Engineer: Which surface does this minibinder cover on the Burkholderia type III secretion protein?

The target sequence is: MRTLGATSPSLDGFDARADRLAALPVADTLRLLRMRALLCRRTELRHWIDRASRERLAGWIGADGCKALAALPDAPLARDLDRREPVVPLAQLSGDDIAWEGWCMFERERAWAPAGPMRIVRHALPRDTARPPWIERAAVNADGATLLARLPSLFPEWSWLFG

The 66-residue starting binder is: MSKKEIIKLFLERVLEIAEMSGDEELLELYEEFREEGEEKYDFDDEDELDKFNLYMNRKIVEKLAQ

Backbone model:
Amino acid sequence: MRTLGATSPSLDGFDARADRLAALPVADTLRLLRMRALLCRRTELRHWIDRASRERLAGWIGADGCKALAALPDAPLARDLDRREPVVPLAQLSGDDIAWEGWCMFERERAWAPAGPMRIVRHALPRDTARPPWIERAAVNADGATLLARLPSLFPEWSWLFG
Amino acid sequence: MSKKEIIKLFLERVLEIAEMSGDEELLELYEEFREEGEEKYDFDDEDELDKFNLYMNRKIVEKLAQ
């Protein structure tokens, strides 16, 4: 029984912190996905210091997201995207492109059960967009897990959801 | 926040995404979850909430499997 036998993740359903993300308003879930992607683009973000760039960033992840991103510890610098092959610059991406990158990163990291509640969120993302090749080349790391573990402290207004 | 409240919020998210995306299959799934939940499950009973959660996850796989 594939649906019921795959480590039985459905029995834990909304008890897992990552699956609870599906209960957030969609805009907040999308902001989180964008934050995941931006963790891989910290070197680029260091150059986003002018007003227009900062407003664009705040449009993607909100003022609270900007503060949260700045508060995450400087993790090993090897977490940025590998630039040995072409990577589309952040300036050329939309908020939807960035959310899709974040989704692909979380999925590769197995942040949530494939058959669980977060699967609904996939339907808020671009349907026909190919997986970015620079995400497929990226090493799987703990940045996603670190972000998820920090959510209650980074977003106190969500603490009711995560406990 | 209780499991009951989280499940209710999740149902709201299914509807929100269905409306945002225009995804008719997702809207049908939402209607099925709402009707089944209201008619066949006692949301004040923890065991029944677990059964409803299992039911939803099974339907998600059945309707949204690739």
């Amino acid at each position: 029984m594939r649906t019921l036998g795959a480590t039985s993740p459905s029995l834990d359903g909304f008890d897992a912190r990552a699956d609870r993300l599906a209960a957030l308003p969609v805009a907040d879930t999308l902001r989180l996905l964008r934050m995941r992607a931006l963790l891989c683009r910290r070197t680029e973000l260091r150059h986003w210091i002018d007003r227009a760039s900062r407003e664009r960033l705040a449009g993607w992840i909100g003022a609270d997201g900007c503060k949260a991103l700045a508060a995450l510890p400087d993790a090993p610098l090897a977490r940025d995207l590998d630039r040995r092959e072409p990577v589309v610059p952040l300036a050329q991406l939309s908020g939807d492109d960035i959310a899709w990158e974040g989704w692909c990163m979380f999925e590769r990291e197995r942040a949530w059960a494939p058959a669980g509640p977060m699967r609904i969120v996939r339907h808020a993302l671009p349907r026909d967009t190919a997986r970015p090749p620079w995400i497929e080349r990226a090493a799987v790391n703990a940045d996603g897990a670190t972000l998820l573990a920090r959510l209650p402290s980074l977003f106190p207004e969500w603490s009711w959801l995560f406990g | 926040m209780s499991k009951k409240e989280i499940i209710k919020l999740f149902l709201e998210r299914v509807l929100e995404i269905a409306e945002m995306s225009g995804d008719e299959e997702l809207l049908e799934l939402y209607e099925e979850f709402r009707e089944e939940g209201e008619e066949k499950y006692d949301f004040d009973d923890e065991d029944e909430l677990d059964k409803f959660n299992l039911y939803m996850n099974r339907k998600i796989v059945e309707k949204l499997a690739q």

Analyst: It covers a largely nonpolar patch around target F14, A22, P117 and I120, bordered by V26, R119, H123 and W160, mainly using its first and third helices. The structures here are computed, so every effect on binding is a prediction rather than a measurement.

Engineer: Take the start as the incumbent, the best design so far. What about changing the binder from K to I at position 3 and L to N at position 26?

Analyst: That mutant ranks worse. Position 3 trades a salt bridge to target D15 for contact with F14. In helix 2, leucine rests against target I120 and H123, whereas polar asparagine only grazes H123. The binder also shifts, losing its D23 hydrogen bond to target H123.

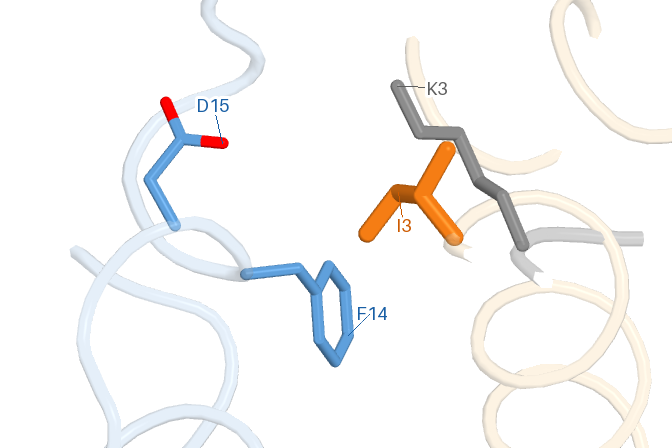
K to I at position 3, with the old side chain gray, the new one orange, and target F14 and D15 blue. Here and below, any dashes link polar atoms that lie close in one sampled model; the discussion ignores those that don't recur across predictions.

Engineer: And R to Y at position 13, with L to F at position 29?

Analyst: Predicted binding is sharply reduced. In helix 1, tyrosine keeps arginine's contacts with target L24 and P25 but loses A23. In helix 2, position 29 loses its faint touch on target I120. The rigid rings may fit poorly, though these small losses hardly explain the drop.

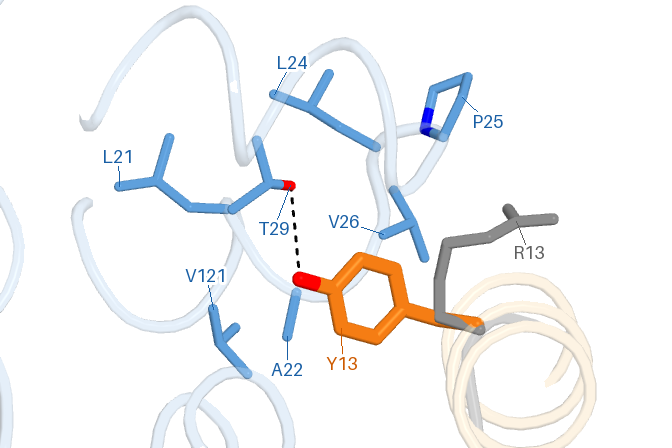
R to Y at position 13, with target A22, L24, P25 and V26.

Engineer: How about L to M at position 9 and E to I at position 16?

Analyst: It ranks worse. Methionine keeps target W160 and adds A23 and P25, while isoleucine, further along helix 1, nearly loses glutamate's contact with target V26. That loss may outweigh the additions, but the changes aren't separated.

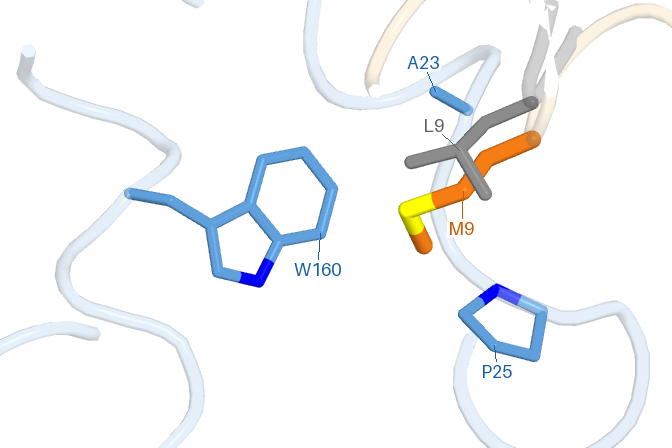
L to M at position 9, with target A23, P25 and W160.

Engineer: What comes of F to L at position 10 and N to H at position 53?

Analyst: The mutant ranks far worse. Both positions, in helices 1 and 3, let go of target F14, although leucine still meets A22, P117 and I120. The binder moves and loses hydrogen bonds to target H123 and R119. Uncovering the nonpolar F14 ring is a plausible cost.

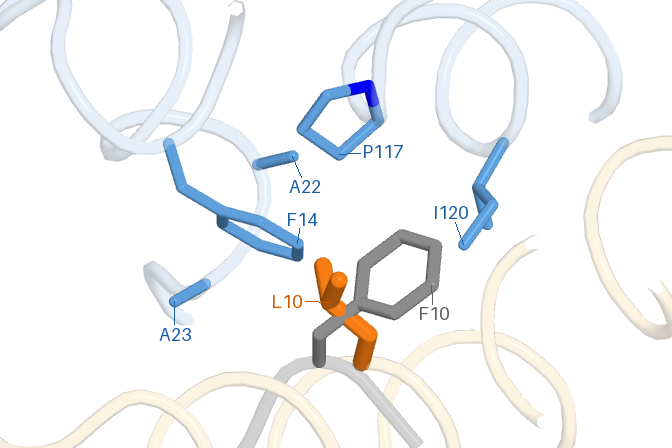
F to L at position 10, with target F14, A22, P117 and I120.

Engineer: And F to Y at position 10, with R to S at position 13?

Analyst: Predicted binding is improved, and this becomes the incumbent. Tyrosine keeps the ring's contacts, adds target A23 and hydrogen-bonds to the P117 backbone. Serine replaces arginine's packing with hydrogen bonds to the target backbone at A22 and L24, and binder E16 gains one at V26. A small polar residue may let helix 1 settle against that exposed backbone.

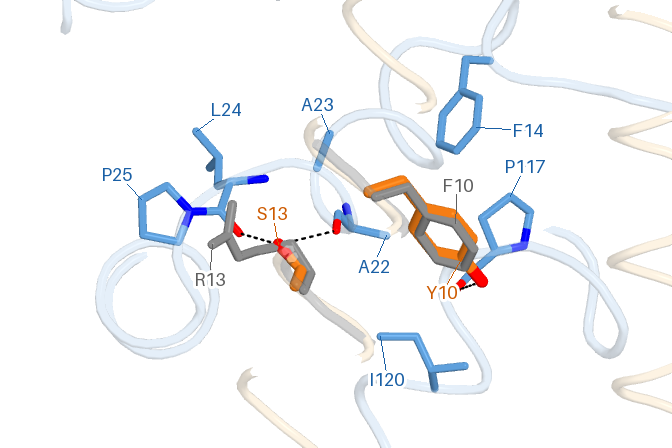
F to Y at position 10 and R to S at position 13, with target F14, A22, L24 and P117.

Engineer: From there, what about I to Y at position 6 and M to I at position 20?

Analyst: It ranks far worse. Tyrosine retains target F14, R20 and L161, even adding a hydrogen bond to the L161 backbone. But isoleucine scarcely reaches target V26, which methionine covers, and binder S13 loses its bond to target A22. A new hydrogen bond doesn't guarantee a better interface.

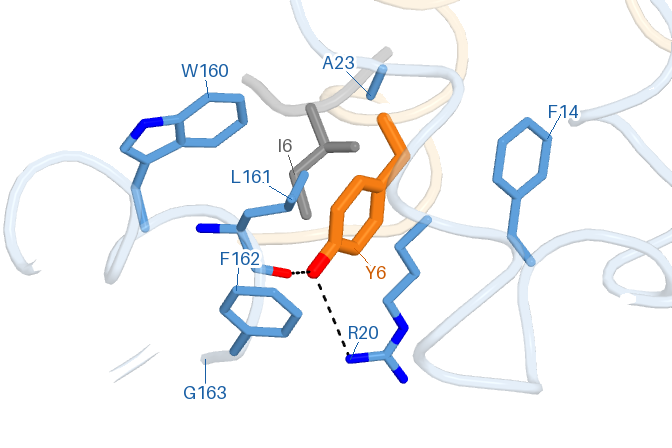
I to Y at position 6, with target F14, R20, W160 and L161.

Engineer: Suppose it's M to P at position 1 and Y to F at position 10?

Analyst: Predicted binding is essentially unchanged, so the incumbent stays. Proline at the binder's tip keeps target W160 and adds L161. Phenylalanine preserves tyrosine's packing without the bond to target P117. That suggests the ring matters more than its hydroxyl, although proline could be compensating.

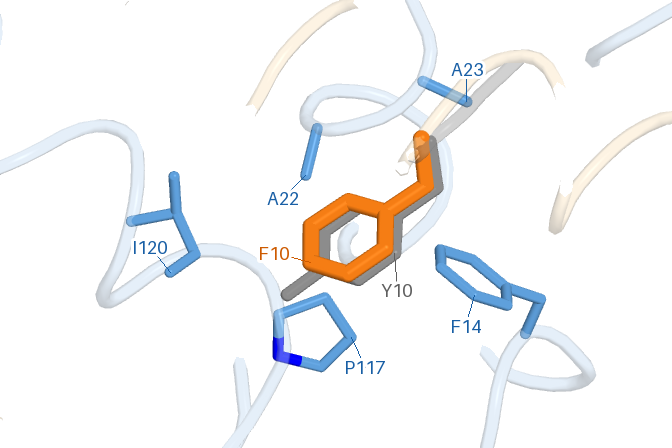
Y to F at position 10, with target F14, P117 and I120.

Engineer: What about M to F at position 1 and N to L at position 57?

Analyst: This mutant ranks worse. Position 1 still lies against target W160. In helix 3, leucine contacts target D12 and F14 but gives up asparagine's hydrogen bond to the S10 backbone. A greasy side chain may suit this partly polar loop less well.

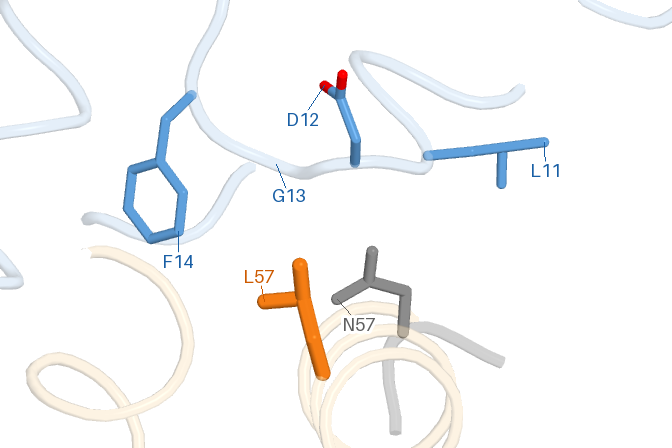
N to L at position 57, with the old binder laid onto the new pose, beside target L11, D12 and F14.

Engineer: And I to P at position 6, with Y to I at position 10?

Analyst: It ranks far worse. No reliable bound arrangement emerges, so contacts can't be compared. Proline may disrupt helix 1 while isoleucine removes the ring, disturbing two positions that cover target F14 in the incumbent.

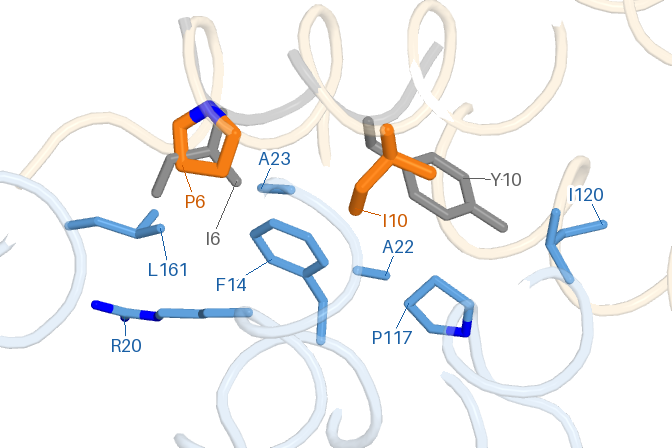
Y to I at position 10 and I to P at position 6, with target F14, R20, P117 and L161.

Engineer: What if Y to I at position 10 comes with I to V at position 17?

Analyst: Predicted binding is reduced. Position 10 loses target I120 and the bond to P117, while the shorter valine in helix 1 no longer reaches target V121. Both smaller residues probably underfill the nonpolar patch.

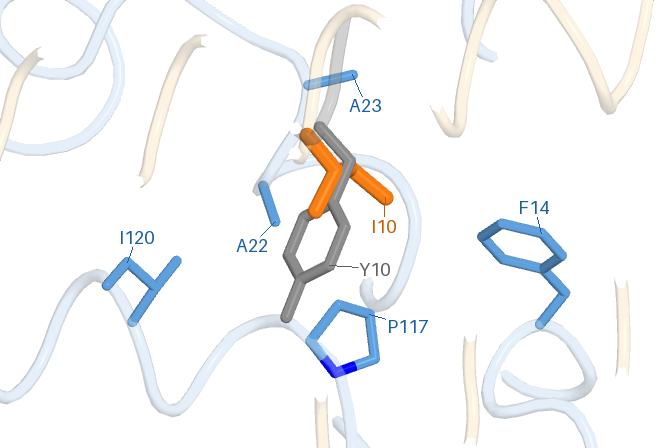
Y to I at position 10, with target F14, A22, P117 and I120.

Engineer: How do R to H at position 58 and L to H at position 64 fare?

Analyst: Together they rank worse. In helix 3, position 58 loses target P9. Histidine 64 hydrogen-bonds to target R119 and H123, where leucine bonds only to R119, but binder D23 loses its own bond to H123. The new bond may merely replace an existing one.

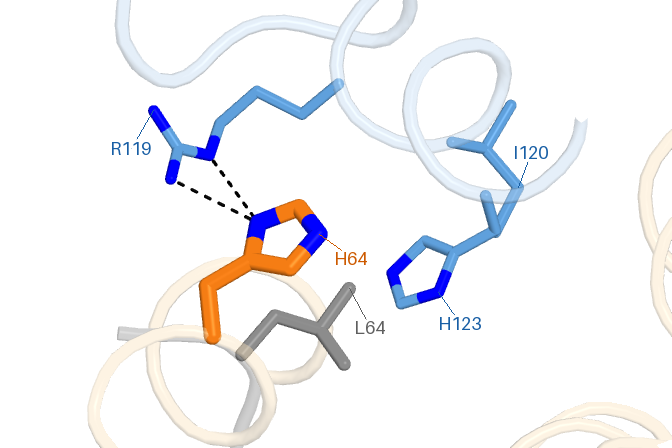
L to H at position 64, with target R119, I120 and H123.

Engineer: And Y to F at position 10, with N to M at position 57?

Analyst: Predicted binding is reduced. Phenylalanine loses target A23 and the P117 bond, methionine loses the bond to target S10 and only skims that loop, and the binder shifts. Since phenylalanine is tolerated alongside proline 1, suspicion falls on position 57, without proof.

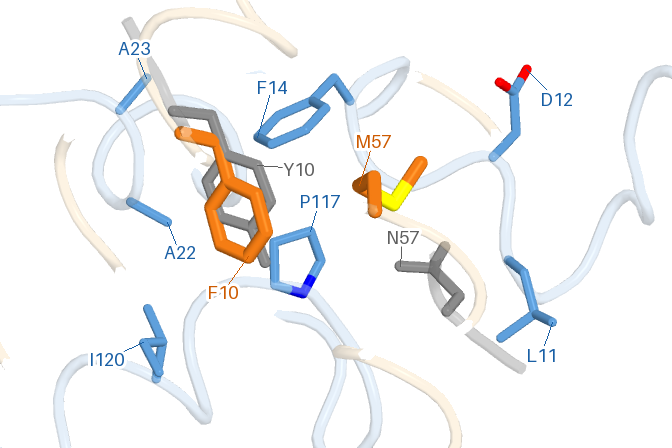
Y to F at position 10 and N to M at position 57, with target L11, D12, F14 and P117.

Engineer: What about E to D at position 16 and L to F at position 54?

Analyst: That mutant ranks far worse. Aspartate keeps the charge but loses the hydrogen bond and most contact with target V26, presumably because it is shorter. In helix 3, phenylalanine loses leucine's light touch on target S10 and L11. Either change could contribute.

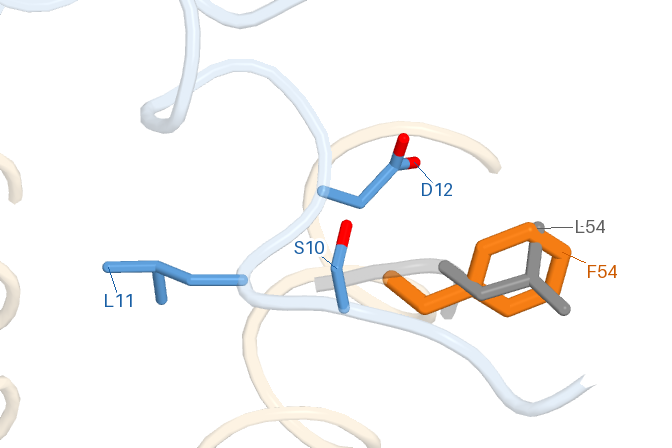
L to F at position 54, with target S10, L11 and D12.

Engineer: And E to K at position 5, with V to I at position 61?

Analyst: It ranks better, and both changes carry into the new incumbent. Unlike glutamate, lysine in helix 1 lies against target W160, while binder M1 lets go of it. Its long chain and positive charge may suit the aromatic face. In helix 3, position 61 switches from target T7 and P9 to A115. Neither change earns the credit alone.

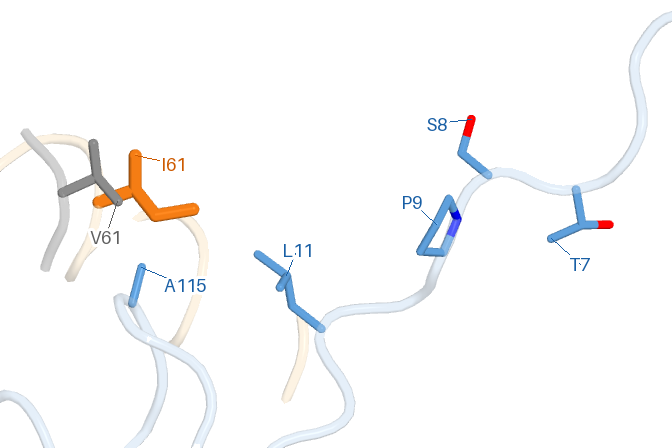
V to I at position 61, with target T7, P9 and A115.

Engineer: How about S to E at position 21 and N to A at position 57?

Analyst: Predicted binding is greatly reduced. Both original residues touch the target only lightly in this incumbent, while glutamate meets target A124 and alanine meets L11. However, binder Y10 and D23 lose their hydrogen bonds, and binder I17 loses target V121, so the harm may be indirect.

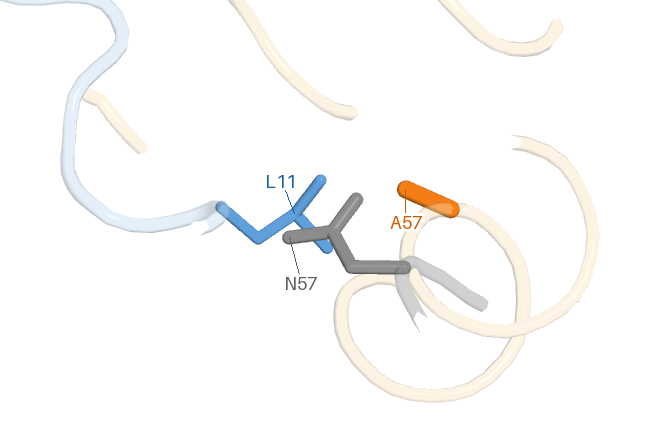
N to A at position 57, with the old binder laid onto the new pose, beside target L11.

Engineer: What about Y to E at position 10 and L to D at position 26?

Analyst: It ranks far worse. The binder has no dependable placement. Both original residues cover target I120, and burying negative charges against that nonpolar surface is likely costly.

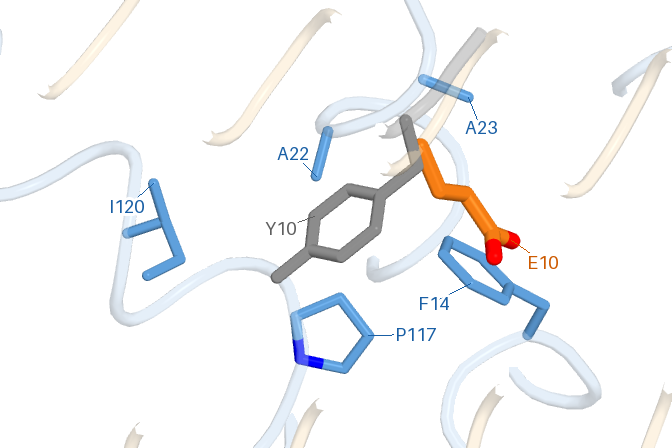
Y to E at position 10, with the mutant laid onto the earlier pose, beside target F14, P117 and I120.

Engineer: And Y to V at position 10, with N to H at position 57?

Analyst: Predicted binding is strongly reduced. Valine keeps target F14, A22 and A23 but misses P117 and I120, apparently too short to span the patch. Histidine gains target F14, while binder L26 loses target I120.

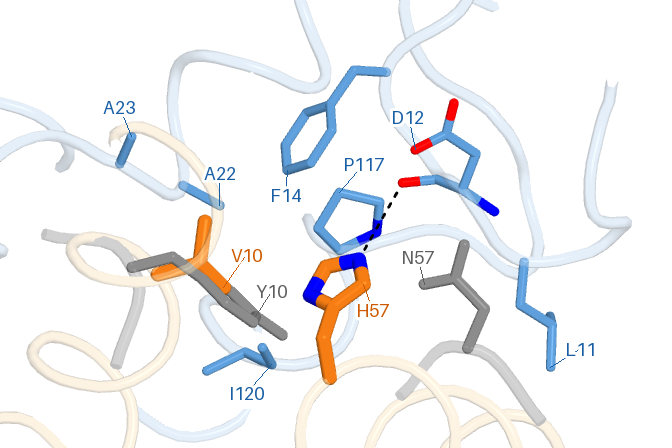
Y to V at position 10 and N to H at position 57, with target F14, A22, P117 and I120.

Engineer: Which design comes out best overall?

Analyst: The incumbent, which ranks better than the start and has a confidently predicted interface. It carries E to K at position 5, F to Y at position 10, R to S at position 13 and V to I at position 61.

Its sequence is: MSKKKIIKLYLESVLEIAEMSGDEELLELYEEFREEGEEKYDFDDEDELDKFNLYMNRKIIEKLAQ

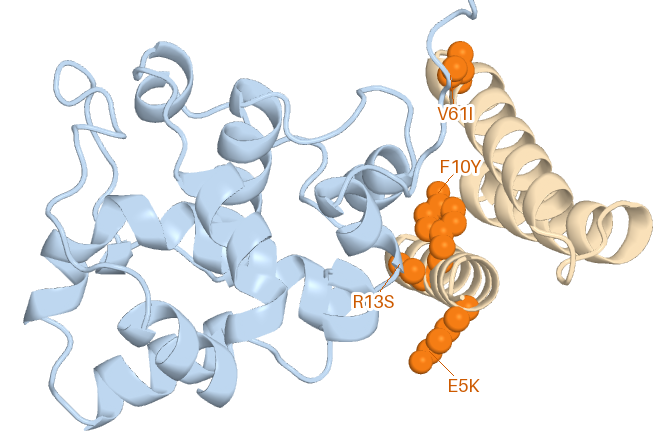
The final complex, with the target pale blue, the binder pale orange, and side chains that differ from the start as orange spheres.

Engineer: So what does this target want from a binder?

Analyst: The predictions favor an aromatic ring at binder position 10, spanning target F14, A22, P117 and I120. Around it they favor nonpolar residues: binder I6 and L9 by target W160, and binder I17 and L26 on target I120 and H123. Binder S13 and the long E16 supply hydrogen bonds to the target backbone at A22 and V26, and binder D23 bonds to target H123. At the edges, the favored pair is binder K5 on target W160 and binder I61 on target A115.

Because the changes come in pairs, each preference is an inference. With that caution, the predictions favor keeping asparagine at position 57, since every mutant replacing it ranks worse. They also favor avoiding nonaromatic residues at position 10, polar ones at 26, shorter ones at 16, and proline within helix 1.